# Substitutions in an antibody Fv against the C-terminal domain of ribosomal protein bL9

The surface covered by this antibody Fv was made up of a helix, neighbouring strands and the loops around them. It belonged to the large ribosomal subunit protein bL9 C-terminal domain-containing protein from Cytophagales bacterium CG12_big_fil_rev_8_21_14_0_65_40_12. All structures and effects on binding described here came from computational prediction, not laboratory measurement.

Target sequence: MLIHFGIAVLEIKTEAGDSGRIFEAVTTLQISDALKASSDIDVDRKKISFKGEVKNVGEYEAEIDLHKLVKKDVKFIVVAE

Starting design: VH: QVQLVQSGAEVKKPGSSVKVSCKASGGSISSNKLSWVRQAPGQGLEWMGWINPFFDKINYAQKFQGRVIITADESSNTAYMELNSLKSEDTAVYYCAKNNNTVSISPKNLTANRKEIWGQGTMVTVSS VL: DIVLTQTPLSLPVSLGDQASISCRSSQSVLDSNGNTYLHWYLQKPGQSPKLLIYKVSNRASGVPDRFSGSGSGTDFTLKISRVEAEDLGVYFCSQKGDRLQYTFGAGTKLELK

Predicted starting complex, target first:
């Protein structure tokens, strides 16, 4: 299944409770690792920010600050393992 | 399923340029990085560079910096590799290759459900 | 550039043999995020290379479980538990490190005795 922005699907697998609430924070380092693995994009984790709170399983976006005037939104999916 | 079809064989003189095309079907040229790799006759593989159109990023091998231009045209779903100032040592089969689109990460592990698709190769012969 | 040295360069086998191929790097291929992007490819005669193993030990889609990869630091190994005719060809290791400068080993030709 392809994500709408023409980018690799990024999944973050983590432990979740019955309500879907995750027990560990999803980190920008995980996004940085995923981008390097999927797309060979080497982005400092400090240039990555989440667009909202990531507290449950679901779909989210992270903003990647590539350059002063260039920002890209990357979708990722948090799933229960 | 993504397929990559490359342009036909070319014979070139030293000092000229070649531009090899790589057309994608069954998926977007922009969905992940696309790499160029060459193989001289009877020799191993040599990476030339990649382009990631979504992130507007290009990464060239240091050996080819200044001689290679990699581009992508989203409207034709085609990537290109242009190699300038050709020498006899540039005689090789040139391949394009494209990576998969799924990466899973957990606190202790990063795995990918990867498929890597290669074009059929384009023979470029540089001779006087 | 990181140099990858493969041994042996030629590996004659009989069908059903176990095969082992070594790839040694001139320096660590561990990246700054703790990942090791050491991959293995198989190129069969007249064909394009095909990804076999990625990140040291992960099999690509459709690769049989008789293929396994291992290693760390600078020393990496590809093993084939029971060689089949379809496994014959040239095996290459590759890496990208922190500089994202990919290099390949010179190859190991797996061939019948």
């Amino acid at each position: 299944m392809l994500i709408h922005f023409g980018i690799a699907v990024l999944e973050i697998k983590t432990e979740a409770g019955d309500s879907g609430r995750i027990f560990e924070a999803v980190t920008t380092l995980q996004i940085s690792d995923a981008l390097k693995a999927s797309s060979d994009i080497d982005v400092d984790r400090k240039k990555i920010s989440f667009k909202g709170e990531v507290k449950n399983v679901g779909e989210y976006e992270a903003e990647i600050d590539l350059h002063k005037l260039v920002k890209k939104d990357v979708k990722f999916i948090v799933v229960a393992e | 399923q993504v397929q990559l079809v490359q342009s036909g064989a070319e014979v070139k003189k030293p000092g000229s340029s070649v531009k090899v095309s790589c057309k994608a079907s069954g998926g977007s040229i922009s969905s992940n990085k696309l790499s160029w790799v060459r193989q001289a006759p009877g020799q191993g593989l040599e990476w030339m560079g990649w382009i990631n159109p979504f992130f507007d990023k290009i990464n060239y091998a240091q050996k080819f910096q200044g001689r290679v231009i990699i581009t992508a045209d989203e409207s034709s779903n085609t990537a290109y590799m242009e190699l300038n100032s050709l020498k006899s040592e540039d005689t090789a089969v040139y391949y394009c290759a494209k990576n998969n689109n799924t990466v899973s990460i957990s606190p202790k592990n990063l795995t990918a459900n990867r498929k890597e698709i290669w074009g059929q190769g384009t023979m470029v012969t540089v001779s006087s | 550039d990181i140099v990858l040295t493969q041994t042996p360069l030629s590996l004659p086998v009989s069908l059903g043999d176990q095969a082992s191929i070594s790839c040694r790097s001139s320096q660590s291929v561990l990246d700054s995020n703790g990942n090791t992007y050491l991959h293995w490819y198989l190129q069969k005669p007249g064909q394009s290379p095909k990804l076999l193993i990625y990140k040291v030990s992960n099999r690509a889609s459709g690769v049989p479980d008789r293929f396994s990869g291992s290693g760390s630091g600078t020393d990496f190994t590809l093993k084939i538990s029971r060689v089949e005719a379809e496994d014959l060809g040239v095996y290459f290791c590759s890496q990208k490190g922190d500089r994202l400068q990919y290099t390949f080993g010179a190859g190991t030709k797996l061939e019948l005795k």

Residues are numbered sequentially along each chain, not by an antibody scheme. Binder residues are marked VH or VL, and unmarked residues belong to the target.

## Step 1: VH F54Y, T102S and P107R

The starting design could not be placed reliably on the target, so VH Phe54 in CDR-H2 and VH Thr102 and VH Pro107 in CDR-H3 had no assignable contacts. Replacing them was predicted to stabilize the complex, and this variant became the best design so far.

VH Tyr54 lay against Phe5, Gly6, Ile7 and Lys72, hydrogen-bonding to Lys72 through its own backbone and also to the backbone of Asp73. VH Arg107 formed salt bridges with Glu15 and Glu81, while VH Ser102 grazed Val9. The polar contacts may have anchored both loops, though no single substitution could be credited.

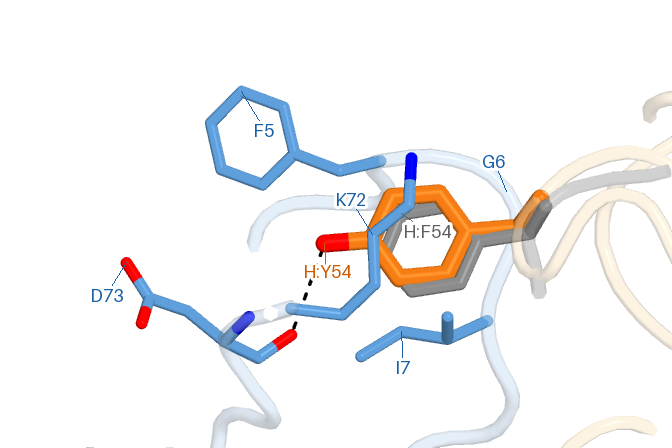
VH F54Y beside Phe5, Lys72 and Asp73, with the old side chain gray, the new one orange and target residues blue. Each close-up shows one of several predicted models, with close polar atoms joined by dashes; the text follows the consensus of the predictions, so the two can differ.

## Step 2: VH S30T, S31W and F55V

In CDR-H1, VH Ser30 brushed Gly6, and VH Ser31 brushed His4 and Gly6 to Ala8. VH Phe55 in CDR-H2 sat among Ile7, Leu35, Ile41, Leu66, Lys72 and Val74. The substitutions were expected to hurt badly and were discarded.

No dependable binding arrangement remained. Valine was probably too small for that largely hydrophobic patch, and tryptophan may have crowded the target loop.

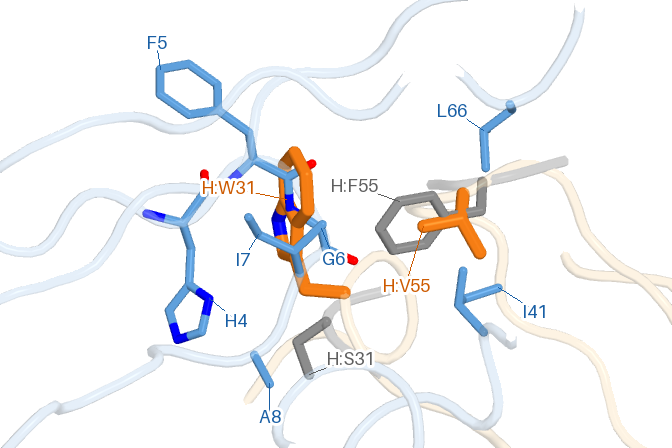
VH S31W and F55V laid onto the earlier pose, near Gly6, Ile7, Ile41 and Leu66.

## Step 3: VH S31T, Y54H and L110I

VH Ser31 skimmed the loop around Gly6, VH Tyr54 linked that loop to Lys72 and Asp73, and VH Leu110 in CDR-H3 rested on Ala37. Predicted to destabilize the complex, this set was dropped.

VH Thr31 met Ile7, and VH Ile110 met Asp33. VH His54 still reached Lys72 and Asp73 but no longer covered Phe5 to Ile7. VH Trp50 and VH Asn52 also lost hydrogen bonds, suggesting a looser CDR-H2.

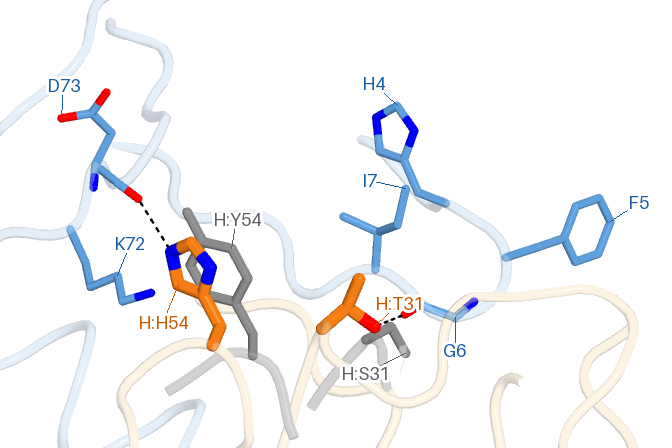
VH Y54H and S31T with Phe5, Ile7, Lys72 and Asp73.

## Step 4: VH N32R, F55Y and R114K

VH Asn32 in CDR-H1 hydrogen-bonded to Ser39 and the Ser38 backbone, VH Phe55 occupied the hydrophobic patch, and VH Arg114 in CDR-H3 bonded to the Ala37 backbone. The prediction was strong destabilization, and nothing was kept.

The Fv could no longer be positioned with confidence. Burying a tyrosine hydroxyl among nonpolar side chains is often costly, which offered one possible explanation.

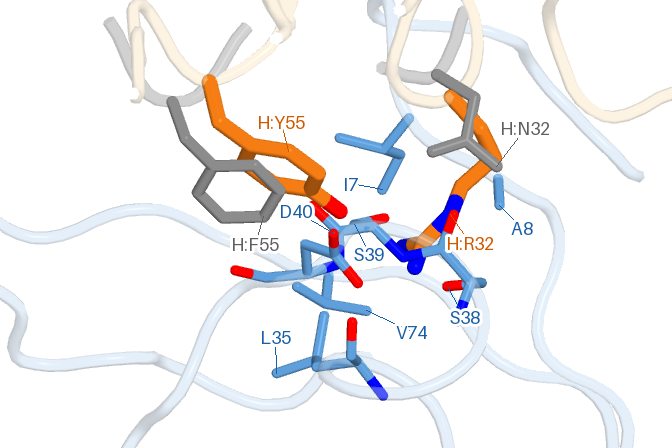
VH F55Y and N32R laid onto the earlier pose, near Leu35, Ser38, Ser39 and Val74.

## Step 5: VH N32Y, N101Q and V103S

VH Asn32 held the end of the helix. In CDR-H3, VH Asn101 lightly touched Ala8 and Val9, while VH Val103 leaned on Ser38 and paired its backbone with those of Val9 and Glu11. Predicted stability hardly changed, so the best design so far stood.

The binder shifted. VH Tyr32 contacted Ala8 and Ser38 and bonded to the Val9 backbone, but VH Gln101 and VH Ser103 made only glancing contacts, and CDR-H3 lost hydrogen bonds to Glu11. New packing, including VH Leu110 against Gly58 and Ile77, may have compensated.

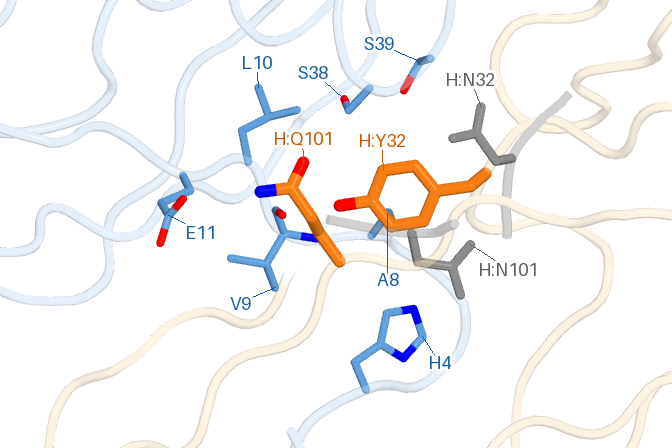
VH N32Y and N101Q with Ala8, Val9, Ser38 and Ser39.

## Step 6: VH F55V and S102F

VH Phe55 filled the patch around Leu35 and Leu66, whereas VH Ser102 only just reached Val9. This pair was expected to hurt severely and was set aside.

Again no reliable pose accompanied valine at VH position 55. Lost hydrophobic packing was a likely cause, although the bulky VH Phe102 could also have interfered.

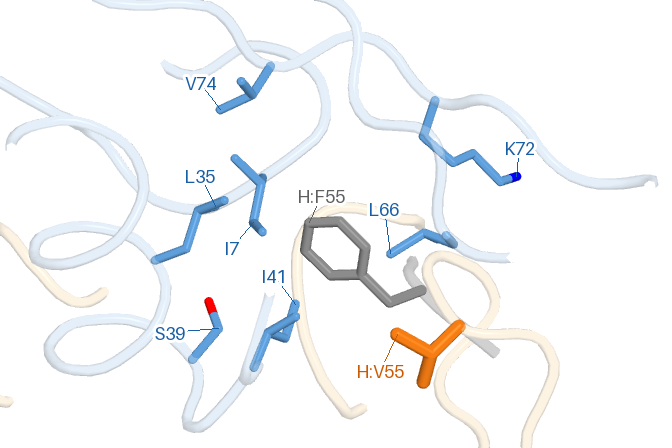
VH F55V among Ile7, Leu35, Ile41, Leu66 and Val74.

## Step 7: VH N52L and S102T, VL D98I

VH Asn52 in CDR-H2 hydrogen-bonded to the Ser39 backbone, and VH Ser102 bordered Val9. VL Asp98 in CDR-L3 formed a salt bridge with Lys36 but lay near the like-charged Asp42. Together the substitutions were predicted to destabilize the complex and were not retained.

The pose became uncertain. Leucine and isoleucine side chains cannot supply those polar interactions, which perhaps outweighed any relief of charge repulsion.

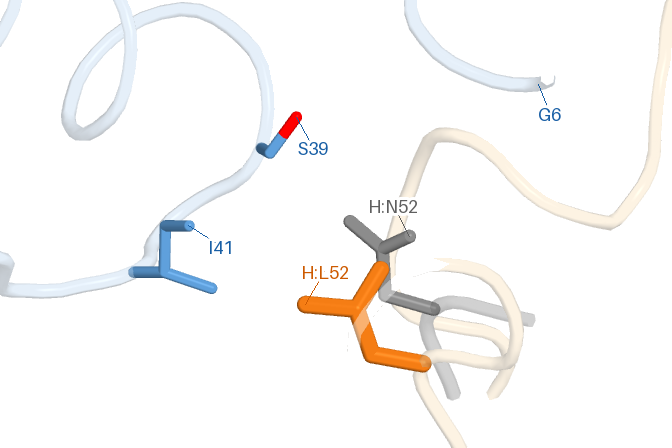
VH N52L near Gly6, Ser39 and Ile41.

## Step 8: VH N32G and I105M

VH Asn32 bonded to Ser38 and Ser39. VH Ile105 in CDR-H3 paired with the Glu11 and Lys13 backbones and nestled against Ile12, Gln30 and Ala34. The variant was expected to be roughly neutral and was not adopted.

VH Gly32 made no lasting contact, while VH Met105 preserved the isoleucine's interactions and added Asp33. As in step 5, the asparagine appeared replaceable.

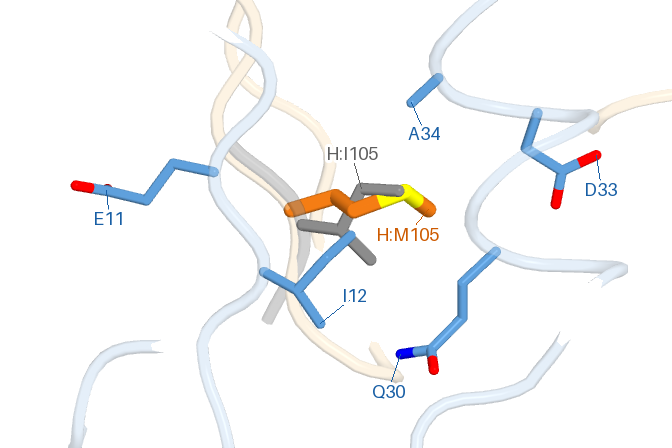
VH I105M with Glu11, Ile12, Gln30, Asp33 and Ala34.

## Step 9: VH A112V and VL N33F

VH Ala112 in CDR-H3 had no consistent target contact, and VL Asn33 in CDR-L1 hydrogen-bonded to the target's Asp33. A large stabilization was predicted, and both substitutions entered the best design so far.

VL Phe33 lay against Asp33, and VH Val112 grazed Ala37. VH Ser102 settled onto Val9, although VH Trp50 and VH Asn52 lost hydrogen bonds. Added nonpolar cover over the helix may explain the gain, but these modest contact changes did not account well for its size.

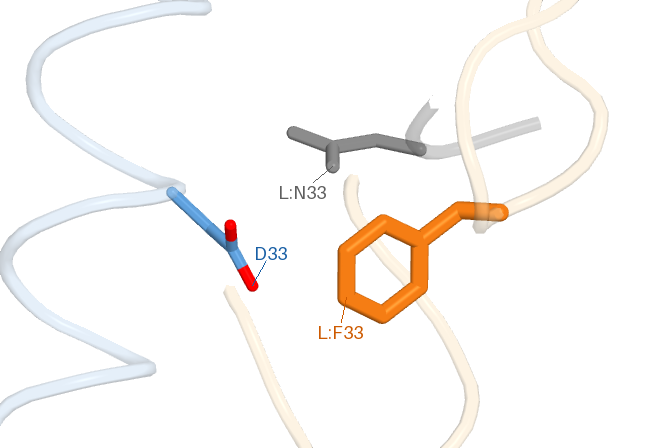
VL N33F beside the target's Asp33, with the old binder laid onto the new pose.

## Step 10: VH K33G and I105L

VH Lys33 in CDR-H1 formed a salt bridge with Asp40, while VH Ile105 paired with the target strand and touched Ile12 and Gln30. Changing them was expected to hurt greatly, so both stayed.

VH Leu105 reproduced the isoleucine's contacts, but VH Gly33 merely brushed Ser39, and VH Trp50 came away from Asp40. The missing salt bridge was the likelier cause, despite a new hydrogen bond from VH Asn99 to Asp40.

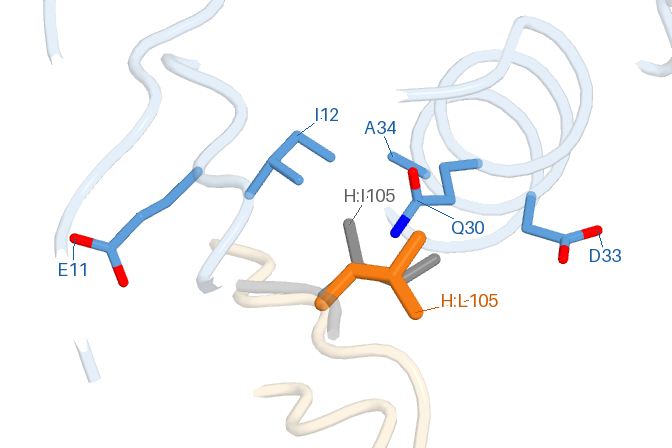
VH I105L with Glu11, Ile12 and Gln30.

## Step 11: VH S31A and S104Q

VH Ser31 now only skimmed Ile7, and VH Ser104 in CDR-H3 sat against Glu11 and hydrogen-bonded to it. The pair was predicted to destabilize the complex markedly and was discarded.

VH Ala31 gained packing and a backbone hydrogen bond with Phe5. VH Gln104 kept a bond to Glu11 and reached Lys13, while VH Ser106 lost its packing on Lys13 and VH Arg107 its packing on Glu24. This mixture of gains and losses did not clearly explain the outcome.

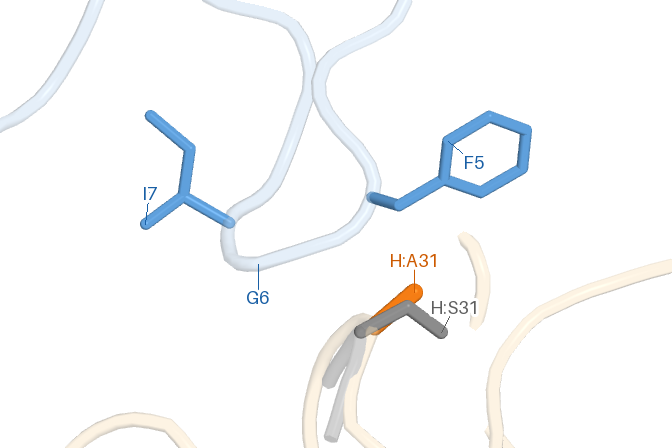
VH S31A beside Phe5, Gly6 and Ile7.

## Step 12: VH Y54R and VL Y37S

VH Tyr54 contacted Phe5, Lys72 and the Asp73 backbone, and VL Tyr37 in CDR-L1 lightly met Ala37. These substitutions were expected to hurt substantially and were left behind.

No trustworthy pose emerged. Arginine would have put a flexible, positive side chain beside Lys72, plausibly a poor exchange for a flat ring.

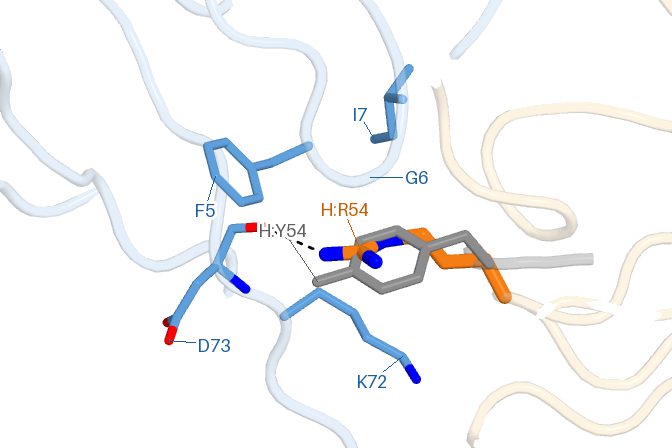
VH Y54R near Phe5, Lys72 and Asp73.

## Step 13: VH K33Y, N101Y and S104F

All three original residues made polar contacts: VH Lys33 with Asp40, VH Asn101 with the Ser38 backbone, and VH Ser104 with Glu11. Severe destabilization was predicted, leaving the best design so far unchanged.

The variant had no well-defined placement. Large rings probably fitted poorly at these polar sites, though their separate effects were unresolved.

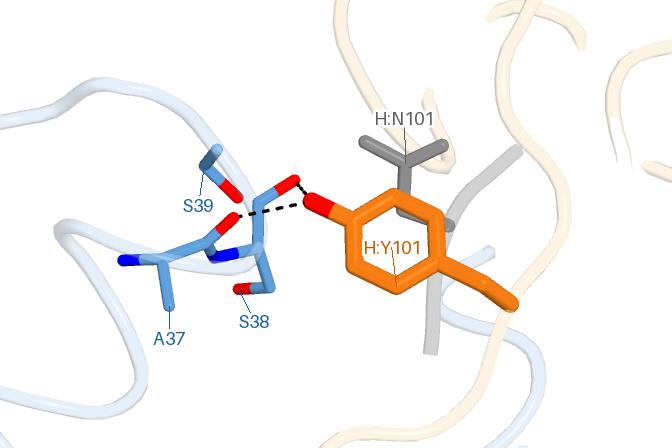
VH N101Y beside Ala37, Ser38 and Ser39.

## Step 14: VH S30R, V103M and R107F

VH Ser30 had no steady partner. VH Val103 paired with the strand while touching Ala34, Ala37 and Ser38 on the helix, and VH Arg107 now formed a salt bridge with Glu24. The combination was expected to hurt heavily and was dropped.

Its pose was too uncertain to assign contacts. Methionine may have been too long for the space beside the helix, and phenylalanine could not complement an acidic partner.

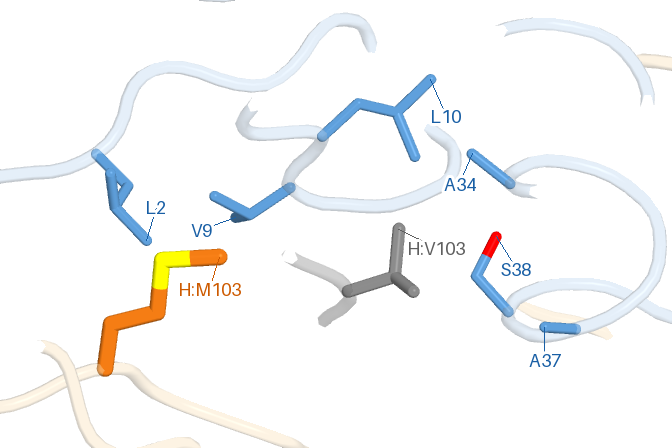
VH V103M laid onto the earlier pose, near Val9, Ala34, Ala37 and Ser38.

## Step 15: VH N109S, VL R99K and L100S

Neither VH Asn109 in CDR-H3 nor VL Arg99 in CDR-L3 touched the target consistently, while VL Leu100 lay against Asp40. The substitutions were expected to help, and all three were carried forward.

VL Ser100 stayed against Asp40 and hydrogen-bonded to both it and Lys36. VH Ser109 and VL Lys99 still lacked steady contacts. A hydroxyl probably suited this charged spot better than leucine, although it was never tested alone.

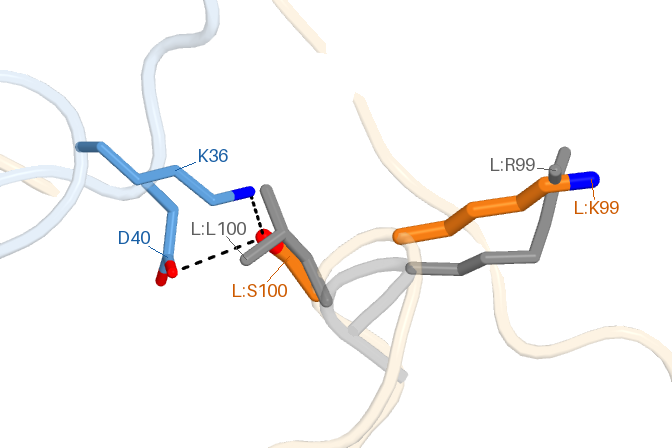
VL L100S and R99K with Lys36 and Asp40.

## Step 16: VH Y54F, N101K and L110N

VH Tyr54 bonded to Lys72 and Asp73, VH Asn101 bonded to the Ser38 backbone, and VH Leu110 covered Asp33 and Ala37. Replacing them was predicted to destabilize the complex sharply, so they were retained.

The Fv lost its reliable placement. Removing the tyrosine hydroxyl may have cost the Asp73 bond, and the other substitutions could have disturbed the fit against the helix.

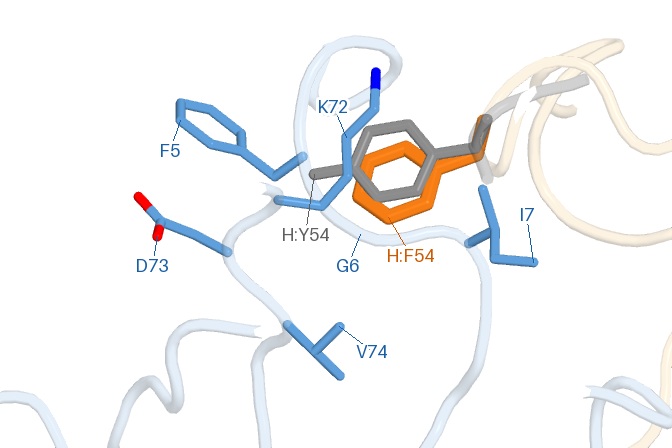
VH Y54F near Lys72, Asp73 and Val74.

## Step 17: VH W50V and N101Q

VH Trp50 in CDR-H2 rested on Asp40, and VH Asn101 held Ser38. This pair was expected to hurt a great deal and was not kept.

VH Val50 made no steady contact, and VH Gln101 moved its hydrogen bond to the Ala37 backbone. VH Phe55 lost Leu35, and VL Ser100 lost its bond to Lys36. Because the glutamine had been tolerated in step 5, albeit in a shifted pose, losing tryptophan seemed the likelier cause.

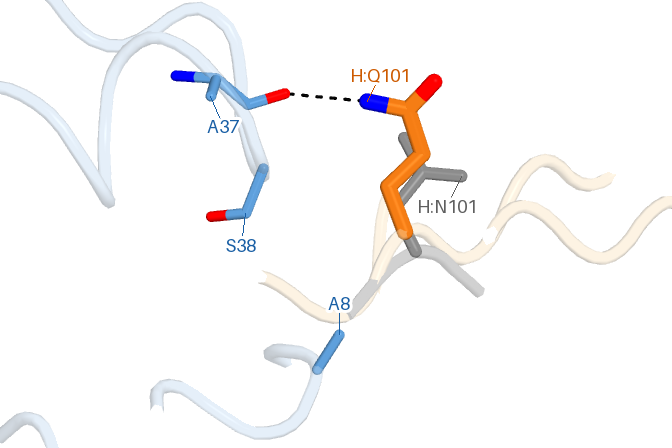
VH N101Q with Ala8, Ala37 and Ser38.

## The final design

The best design overall came from step 15 and was predicted to form a far more stable complex than the start, with a confidently modelled interface. It carried VH F54Y, T102S, P107R, N109S and A112V, together with VL N33F, R99K and L100S.

Final sequence: VH: QVQLVQSGAEVKKPGSSVKVSCKASGGSISSNKLSWVRQAPGQGLEWMGWINPYFDKINYAQKFQGRVIITADESSNTAYMELNSLKSEDTAVYYCAKNNNSVSISRKSLTVNRKEIWGQGTMVTVSS VL: DIVLTQTPLSLPVSLGDQASISCRSSQSVLDSFGNTYLHWYLQKPGQSPKLLIYKVSNRASGVPDRFSGSGSGTDFTLKISRVEAEDLGVYFCSQKGDKSQYTFGAGTKLELK

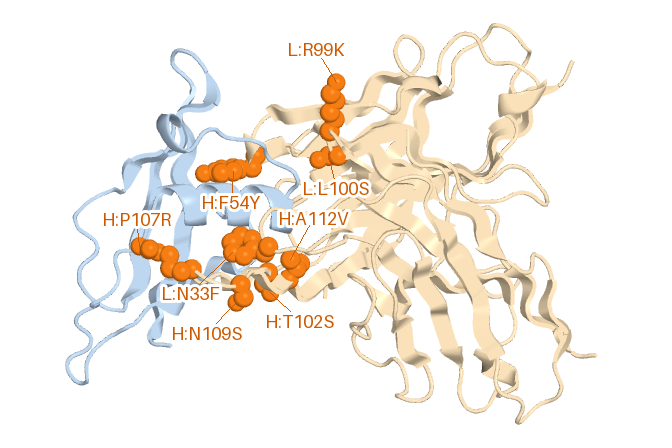
The whole final complex, with the target pale blue, the binder pale orange and side chains that differ from the start as orange spheres.

## What this target wants from a binder

Because substitutions always came in groups, preferences at single positions remained inferences. In CDR-H2, the predictions favored two aromatic residues: VH Phe55 in the patch formed by Leu35, Ile41, Leu66 and Val74, and VH Tyr54 against Lys72 and Asp73. Every variant that replaced either was expected to hurt.

Along CDR-H3, they favored backbone pairing with Val9, Glu11 and Lys13, using a compact VH Val103 and a hydrophobic residue at VH position 105. Small serines at VH positions 102 and 104 and VH Arg107 near acidic residues accompanied that pairing. On the helix, the preferred design placed nonpolar VH Leu110, VH Val112 and VL Phe33 near Asp33 and Ala37, with the VH Asn101 amide at Ser38.

Around Asp40, the predictions favored positive charges and hydrogen-bond donors, supplied by VH Lys33, VL Lys96, VL Ser100 and VL Tyr102, with VH Trp50 packed alongside. They tolerated some variation at VH position 32, but disfavored combinations that stripped partners from Asp40, shrank or hydroxylated VH Phe55, or crowded VH positions 101 to 104 with large side chains.